# Fitting an antibody Fv to the ribonuclease VapC

An arginine sits on a helix of the bacterial ribonuclease VapC, with loops from both chains of an antibody Fv gathered around it. Arginine offers a binder a charged tip that donates hydrogen bonds and a long stem to rest against. Here we follow a ranked series of variants of that Fv, each a single edit compared with the running best. None of these binders was made or tested, so the structures and binding effects are all predictions.

The VapC target: MKYLLDTNIVAYIIKKRPLEVLHKLQSLDWTEIAISSIVVAELWYGVEKSQLKEQNKTALEAFLRPFTVLDFDTQAAEAYASIRADLESKGKIIGANDLLISAHALSHGLILVTNNTKEFDRVGGLQIENWITNE

The starting Fv: VH: QVQLQESGPGLVKPSQTLSLTCSFSGFSLSTDKIGVGWIRQPSGKGLEWLAHILWNDDKSYNPSLKSRLTISKDTSKNQVSLKITSVTAADTAVYFCAHLDYRFGPFDYWGQGTLVTVSS VL: DIQMTQSTSSLSASVGDRVTITCRASQSIFLFLNWYQQKPGKAVKLLIYYALKLHSGVPSRFSGSGSGTDYTLTISSLQQEDFATYFCQQAFNEPYTFGQGTKLEIK

Predicted complex (target, then binder):
Amino acid sequence: MKYLLDTNIVAYIIKKRPLEVLHKLQSLDWTEIAISSIVVAELWYGVEKSQLKEQNKTALEAFLRPFTVLDFDTQAAEAYASIRADLESKGKIIGANDLLISAHALSHGLILVTNNTKEFDRVGGLQIENWITNE
Amino acid sequence: QVQLQESGPGLVKPSQTLSLTCSFSGFSLSTDKIGVGWIRQPSGKGLEWLAHILWNDDKSYNPSLKSRLTISKDTSKNQVSLKITSVTAADTAVYFCAHLDYRFGPFDYWGQGTLVTVSS
Amino acid sequence: DIQMTQSTSSLSASVGDRVTITCRASQSIFLFLNWYQQKPGKAVKLLIYYALKLHSGVPSRFSGSGSGTDYTLTISSLQQEDFATYFCQQAFNEPYTFGQGTKLEIK
């Protein structure tokens, strides 16, 4: 397992079907790709708020089916506490869910896939990739 | 090695119930993210998905036949059964069972198929 | 329901040819597209899953491509054993549905 997908990348894939990101996904072994339960929570919240609930539910369920969903475990919680304290001491706090997702990726040694590189770059030791063209 | 084999009656009269059994080896239906499905093919025609049953006992049916279909499993015997009630000539086909990889949805290993003819 | 259309029901080709078989979905299926080979008297074989992934034991001359609604199966250099009927199948949403098939015949 090598990659953890953030919420915005998953939403972008489902809605825009970008060829470059889909090709990247197809080139990988599916056992290399994980999705945080925090991301899953955000995606289902998006479905609950949408005007196309059944269509979006179908798309999300199909998208999640091949990938591993990682529960936010005690190891991730310990990383979260450390990262949060460090960022607060530096005045560089990030969004609450982004912090949880960062801690989840870092605690499992995963590369976070995101198009919001500026926010996540604040997290020391976090490896980041942006699969959307020309960042 | 994954193997599946269908067994059935061969000939069924209209209005009767068609009962099919899939016996398999080389995998367990208690394994996560797998299932067994039934697909049929009328002579010279395409393939039609009928139903599948998953490792967690979730069942799915083709809505065009749903009221007539019942799928069940016996994990200890490595068997899956399909019943189709009130058959007509339109149910004449070769019936296949197949291993399902639920993650991506392919039927990755198939039985040889069994011909069922519905004739008065 | 999602309809799968293989616009060509029969295709003639010679050994060594490059062959392309197409499949169109009635809506986007997000790469949940599988390809099968069927020969008379033989079990159906999976060739390609998730639009482009080669199934175990399938020769590398087979490849898949496409996205959205339009998908293709390509045989780069046709062999004698490749004369068969080919079906696409979507697994995006139930009911799972198959294309009508494309029969590949010796020219």

Numbering runs sequentially along each chain, without an antibody scheme. That arginine is target R65, and in the starting model it forms backbone hydrogen bonds with heavy-chain Y102 and R103 and light-chain A91. Heavy-chain F104 lies against target W30 and P66, while the light-chain loops reach from target L22 and Q26 to the helix bearing T58, A59 and A62.

## Round 1: light-chain Y50V

Light-chain Y50V, in CDR-L2, leaves the modelled interface about level. The tyrosine rests against target W30, but the valine variant cannot be placed reliably, so its contacts offer no explanation. The starting design remains the running best.

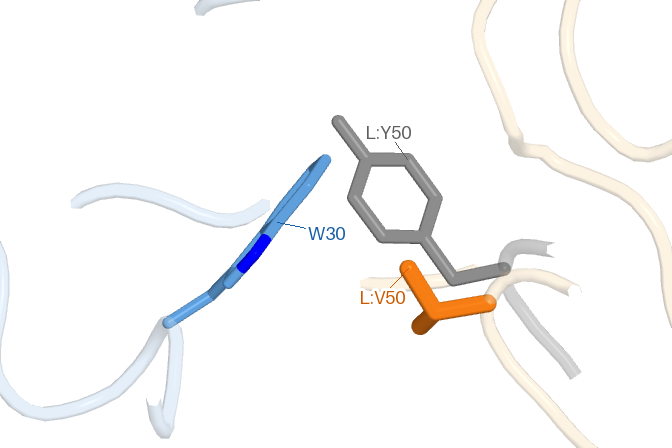
Light-chain Y50V beside target W30, with the old side chain in gray, the new one in orange and the target in blue. In every panel, a dashed line is a polar contact in that particular model; the text follows the consensus of the predictions, so the two can differ.

## Round 2: heavy-chain R103D

With heavy-chain R103D, in CDR-H3, the modelled interface deteriorates. The arginine makes a backbone hydrogen bond to target R65 and touches P66, while the variant has no dependable pose. A short, negative side chain may support this loop less well, and R103 stays.

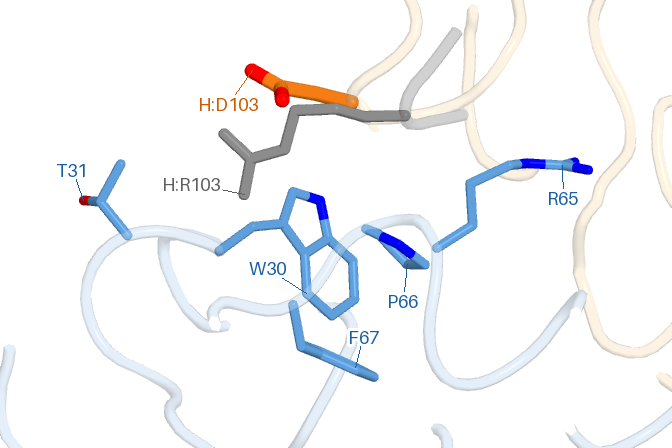
Heavy-chain R103D laid onto the earlier design's pose, near target W30, T31, R65, P66 and F67.

## Round 3: light-chain L52T

The modelled interface improves with light-chain L52T, in CDR-L2. Leucine leans on target Q26, whereas threonine only grazes it. Elsewhere, heavy-chain R103 reaches target W30, light-chain Y50 leaves it, and light-chain F30 leaves target R17. A small polar residue plausibly suits the neighbouring glutamine better than a larger, greasy one. The edit is carried forward.

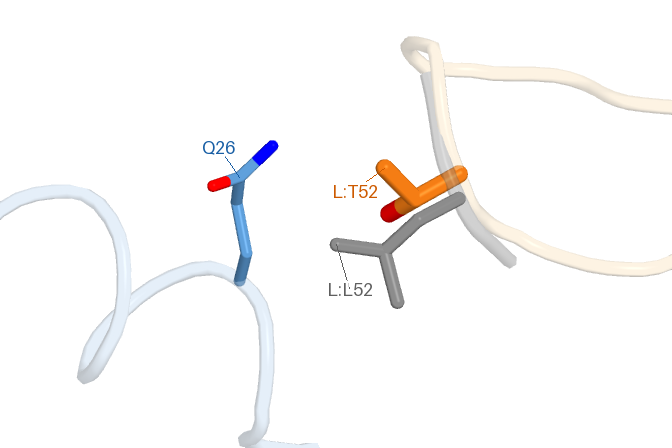
Light-chain L52T next to target Q26.

## Round 4: light-chain F32M

Light-chain F32M makes the modelled interface deteriorate sharply. This CDR-L1 phenylalanine lies against target A62 and R65, and with methionine the complex has no trustworthy arrangement. A flexible chain probably cannot replace the flat, rigid ring against the helix. F32 is retained.

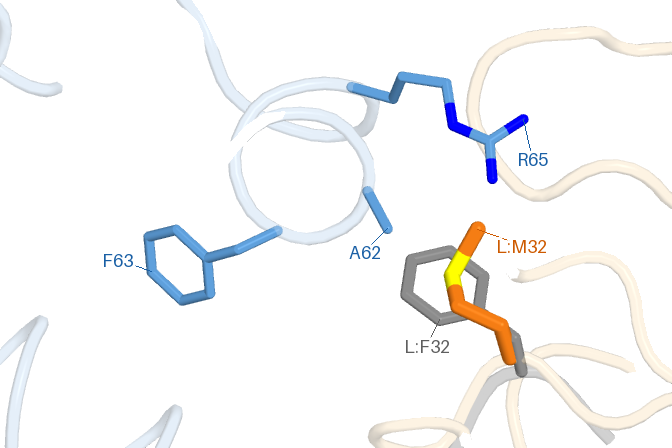
Light-chain F32M with target A62, F63 and R65.

## Round 5: light-chain A91R

After light-chain A91R, in CDR-L3, the modelled interface deteriorates badly. Alanine forms a backbone hydrogen bond to target R65, while the variant's placement is uncertain. Arginine likely crowds this close approach, and it would also bring like charges together. The edit is dropped.

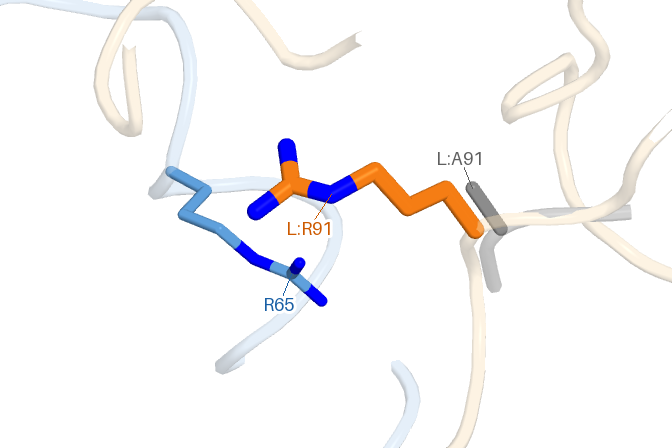
Light-chain A91R beside target R65.

## Round 6: heavy-chain P106A

Heavy-chain P106A improves the modelled interface. Neither residue at this CDR-H3 position touches the target consistently, although light-chain Y50 now meets target P66. The effect appears indirect: removing proline's backbone constraint may let the loop settle differently. This variant becomes the running best.

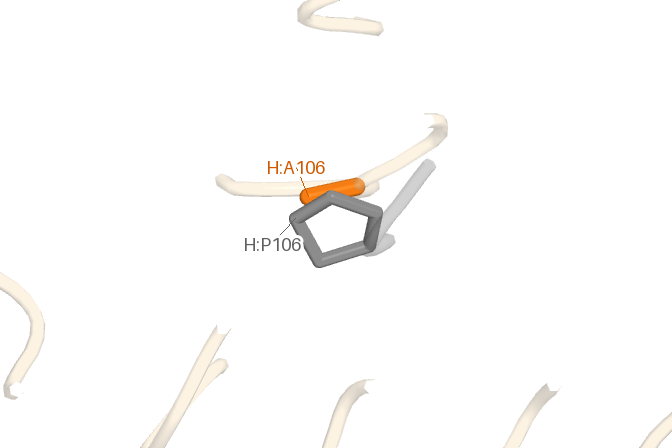
Heavy-chain P106A, with no target residue near enough to be drawn.

## Round 7: light-chain Y50V

Light-chain Y50V returns, and this time the modelled interface improves greatly. Tyrosine was touching target P66, and valine sits against W30 instead. Light-chain F30 gains a hydrophobic cluster of target I13, L22 and F63. Meanwhile heavy-chain F104 loses target W30, and light-chain F32 and F92 lose target R65 and T58, respectively.

The smaller side chain may let the light chain seat more snugly. Since the same edit made little difference in round 1, its benefit seems to depend on light-chain L52T, heavy-chain P106A or both. It joins them in the running best.

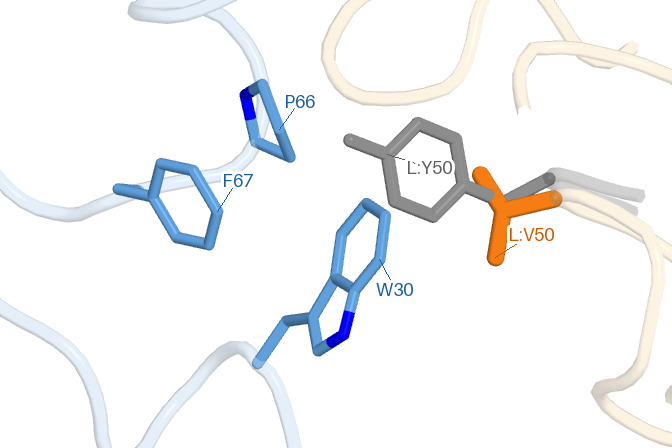
Light-chain Y50V among target W30, P66 and F67.

## Round 8: light-chain Y96Q

The modelled interface holds roughly steady under light-chain Y96Q, in CDR-L3. Tyrosine hydrogen-bonds to target R65, and glutamine makes no lasting contact. That bond seems dispensable, perhaps because R65 has other partners. The running best keeps Y96.

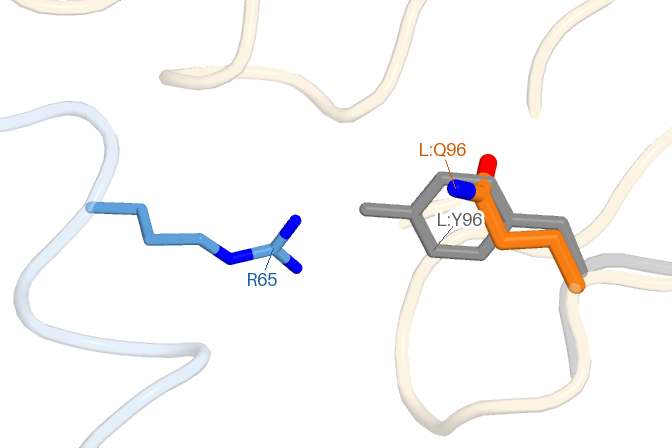
Light-chain Y96Q near target R65.

## Round 9: light-chain K53F

With light-chain K53F, the modelled interface deteriorates steeply. The CDR-L2 lysine hydrogen-bonds to the backbone of target L28 and lies along W30, whereas phenylalanine rests on Q26. The pose shifts: heavy-chain Y102 loses its bond to target R65, and light-chain F30 leaves target I13 and L22.

New contacts, including a hydrogen bond from heavy-chain K33 to the backbone of target R65, do not compensate. Light-chain K53 probably anchors the pose with its polar tip and nonpolar stem, and it stays.

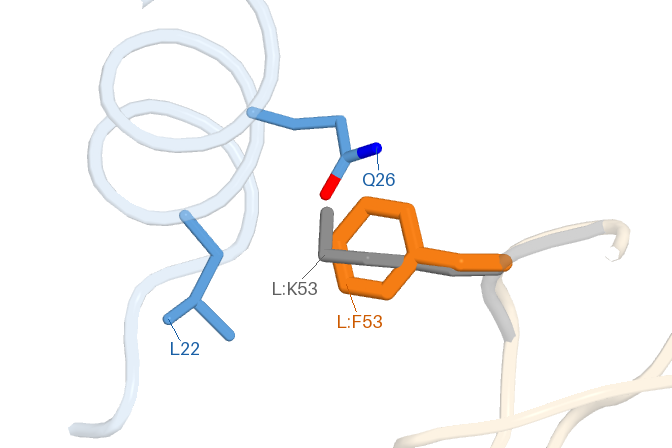
Light-chain K53F near target L22 and Q26, with the old binder laid onto the new pose.

## Round 10: light-chain L31Y

Light-chain L31Y, in CDR-L1, causes the modelled interface to deteriorate. Leucine touches target Q26 and W30. Tyrosine keeps W30 and trades Q26 for L22, which light-chain F30 then loses. The bigger ring may be displacing its neighbour, and the edit is set aside.

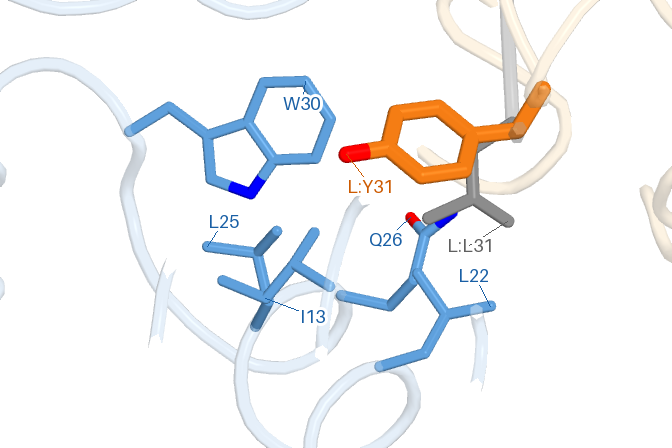
Light-chain L31Y with target I13, L22, L25, Q26 and W30.

## Round 11: light-chain Y96W

Little changes in the modelled interface with light-chain Y96W. Tyrosine's hydrogen bond to target R65 gives way to a glancing contact, and light-chain F32 picks up target F63. Together with the glutamine result, this suggests a tolerant position. The running best is unchanged.

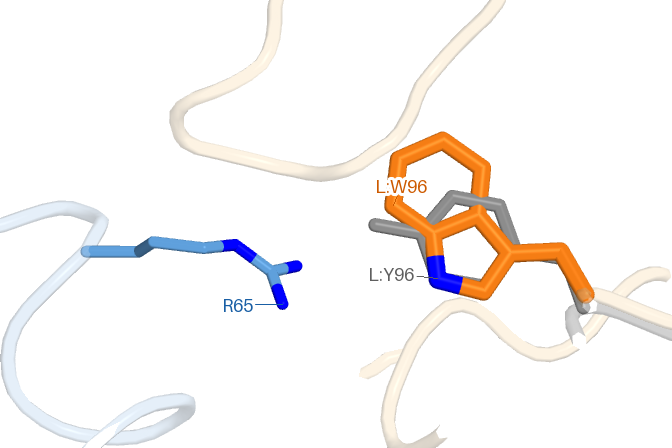
Light-chain Y96W beside target R65.

## Round 12: light-chain S28Y

Light-chain S28Y, in CDR-L1, leaves the modelled interface much as it was. Serine hydrogen-bonds to target R17, while tyrosine lies against the same residue. The exchange looks about even, and serine is kept.

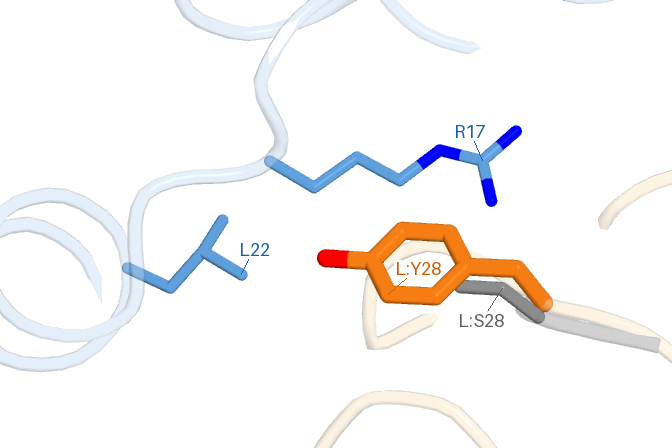
Light-chain S28Y near target R17 and L22.

## Round 13: light-chain F30E

The modelled interface deteriorates with light-chain F30E. This CDR-L1 phenylalanine nestles among target I13, R17, L22 and F63. Glutamate swaps those contacts for a salt bridge to target K16, and light-chain L31 loses target W30. The charge pair apparently cannot repay the lost hydrophobic burial, so F30 remains.

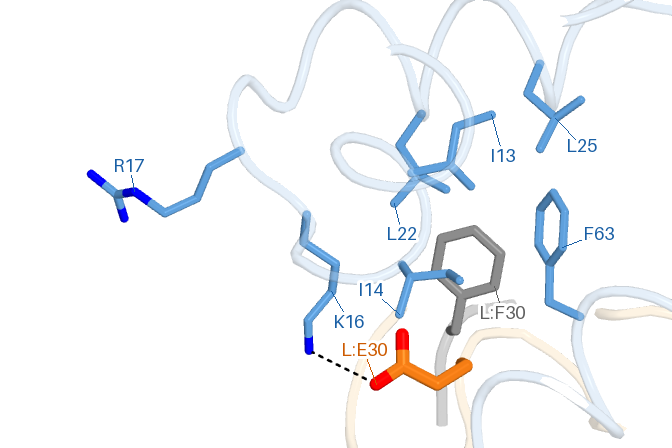
Light-chain F30E among target residues including I13, K16, R17, L22 and F63.

## Round 14: light-chain A91Y

Under light-chain A91Y, the modelled interface deteriorates severely. Alanine has its backbone hydrogen bond to target R65, but the tyrosine variant yields no reliable pose. A neutral ring and a charged arginine both fare poorly here, which points to bulk as the likely problem. Alanine stays.

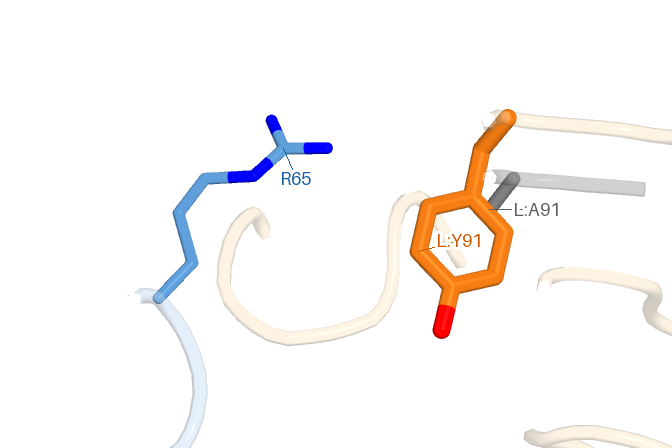
Light-chain A91Y next to target R65.

## Round 15: light-chain T52H

Light-chain T52H makes the modelled interface deteriorate. Threonine by now rests against target Q26, and histidine keeps that contact while adding a hydrogen bond to its backbone. The contacts do not explain the result, though threonine has outranked both larger residues tried here. T52 is kept.

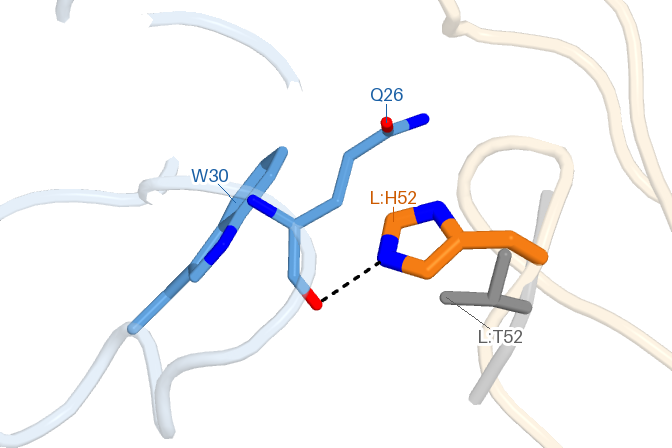
Light-chain T52H with target Q26 and W30.

## Round 16: light-chain L31V

With light-chain L31V, the modelled interface improves. Valine keeps leucine's contact with target Q26 and exchanges W30 for L22, while light-chain F32 gains target F63. Heavy-chain F104 regains target W30 and light-chain F92 regains target T58, but that also happened in rounds 9, 10 and 15, so it cannot explain the result alone. Unlike tyrosine, valine seems compact enough to share target L22 with light-chain F30. The edit is carried forward.

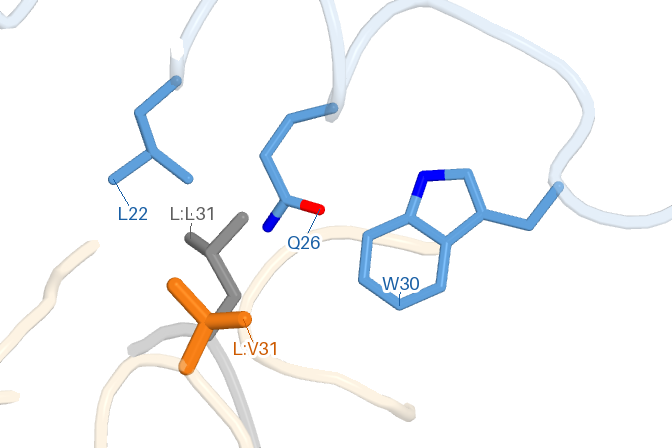
Light-chain L31V among target L22, Q26 and W30.

## Heavy-chain P106A with light-chain L31V+Y50V+L52T

The best design overall combines heavy-chain P106A with light-chain L31V+Y50V+L52T. Its modelled interface improves greatly on the starting one and is predicted with confidence.

Its sequence: VH: QVQLQESGPGLVKPSQTLSLTCSFSGFSLSTDKIGVGWIRQPSGKGLEWLAHILWNDDKSYNPSLKSRLTISKDTSKNQVSLKITSVTAADTAVYFCAHLDYRFGAFDYWGQGTLVTVSS VL: DIQMTQSTSSLSASVGDRVTITCRASQSIFVFLNWYQQKPGKAVKLLIYVATKLHSGVPSRFSGSGSGTDYTLTISSLQQEDFATYFCQQAFNEPYTFGQGTKLEIK

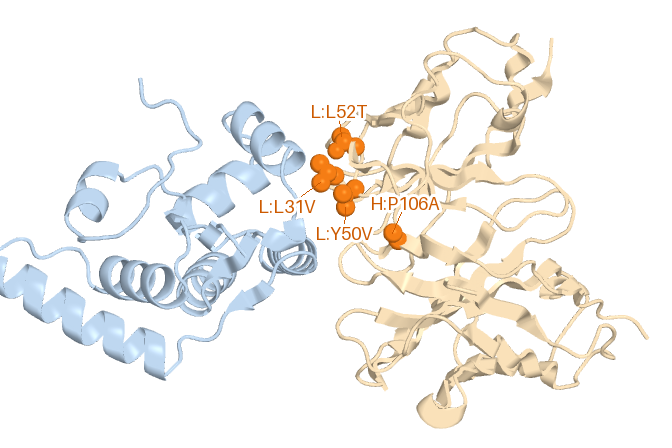
The whole final complex, with the target in pale blue, the binder in pale orange and side chains that differ from the start as orange spheres.

## What VapC wants from a binder

The predictions favor holding target R65 through backbone hydrogen bonds from heavy-chain Y102 and light-chain A91, with the latter kept small. They also favor aromatic rings on the nonpolar surfaces: light-chain F30 against target I13, I14, L22 and F63, and light-chain F32 against target A62, F63 and P66. Heavy-chain F104 covers target W30 and P66, and light-chain F92 covers target T58, A59 and A62, although neither these positions nor heavy-chain Y102 were varied.

Around target Q26 and W30, the models prefer compact side chains: valine at light-chain 31 and 50, and threonine at 52. Beside them, light-chain K53 supplies a long hydrogen-bond donor that reaches the backbone of target Q26 and L28. In the heavy chain, arginine is favored over aspartate at 103, and alanine over proline at 106. Light-chain 28 and 96 appear tolerant.

The predictions argue against bulk at light-chain 31, 52 and 91, against giving up the rings at light-chain 30 and 32, and against a ring in place of light-chain K53. An added hydrogen bond or salt bridge does not by itself raise predicted affinity, and an edit that is neutral in one background can be worth trying again in another.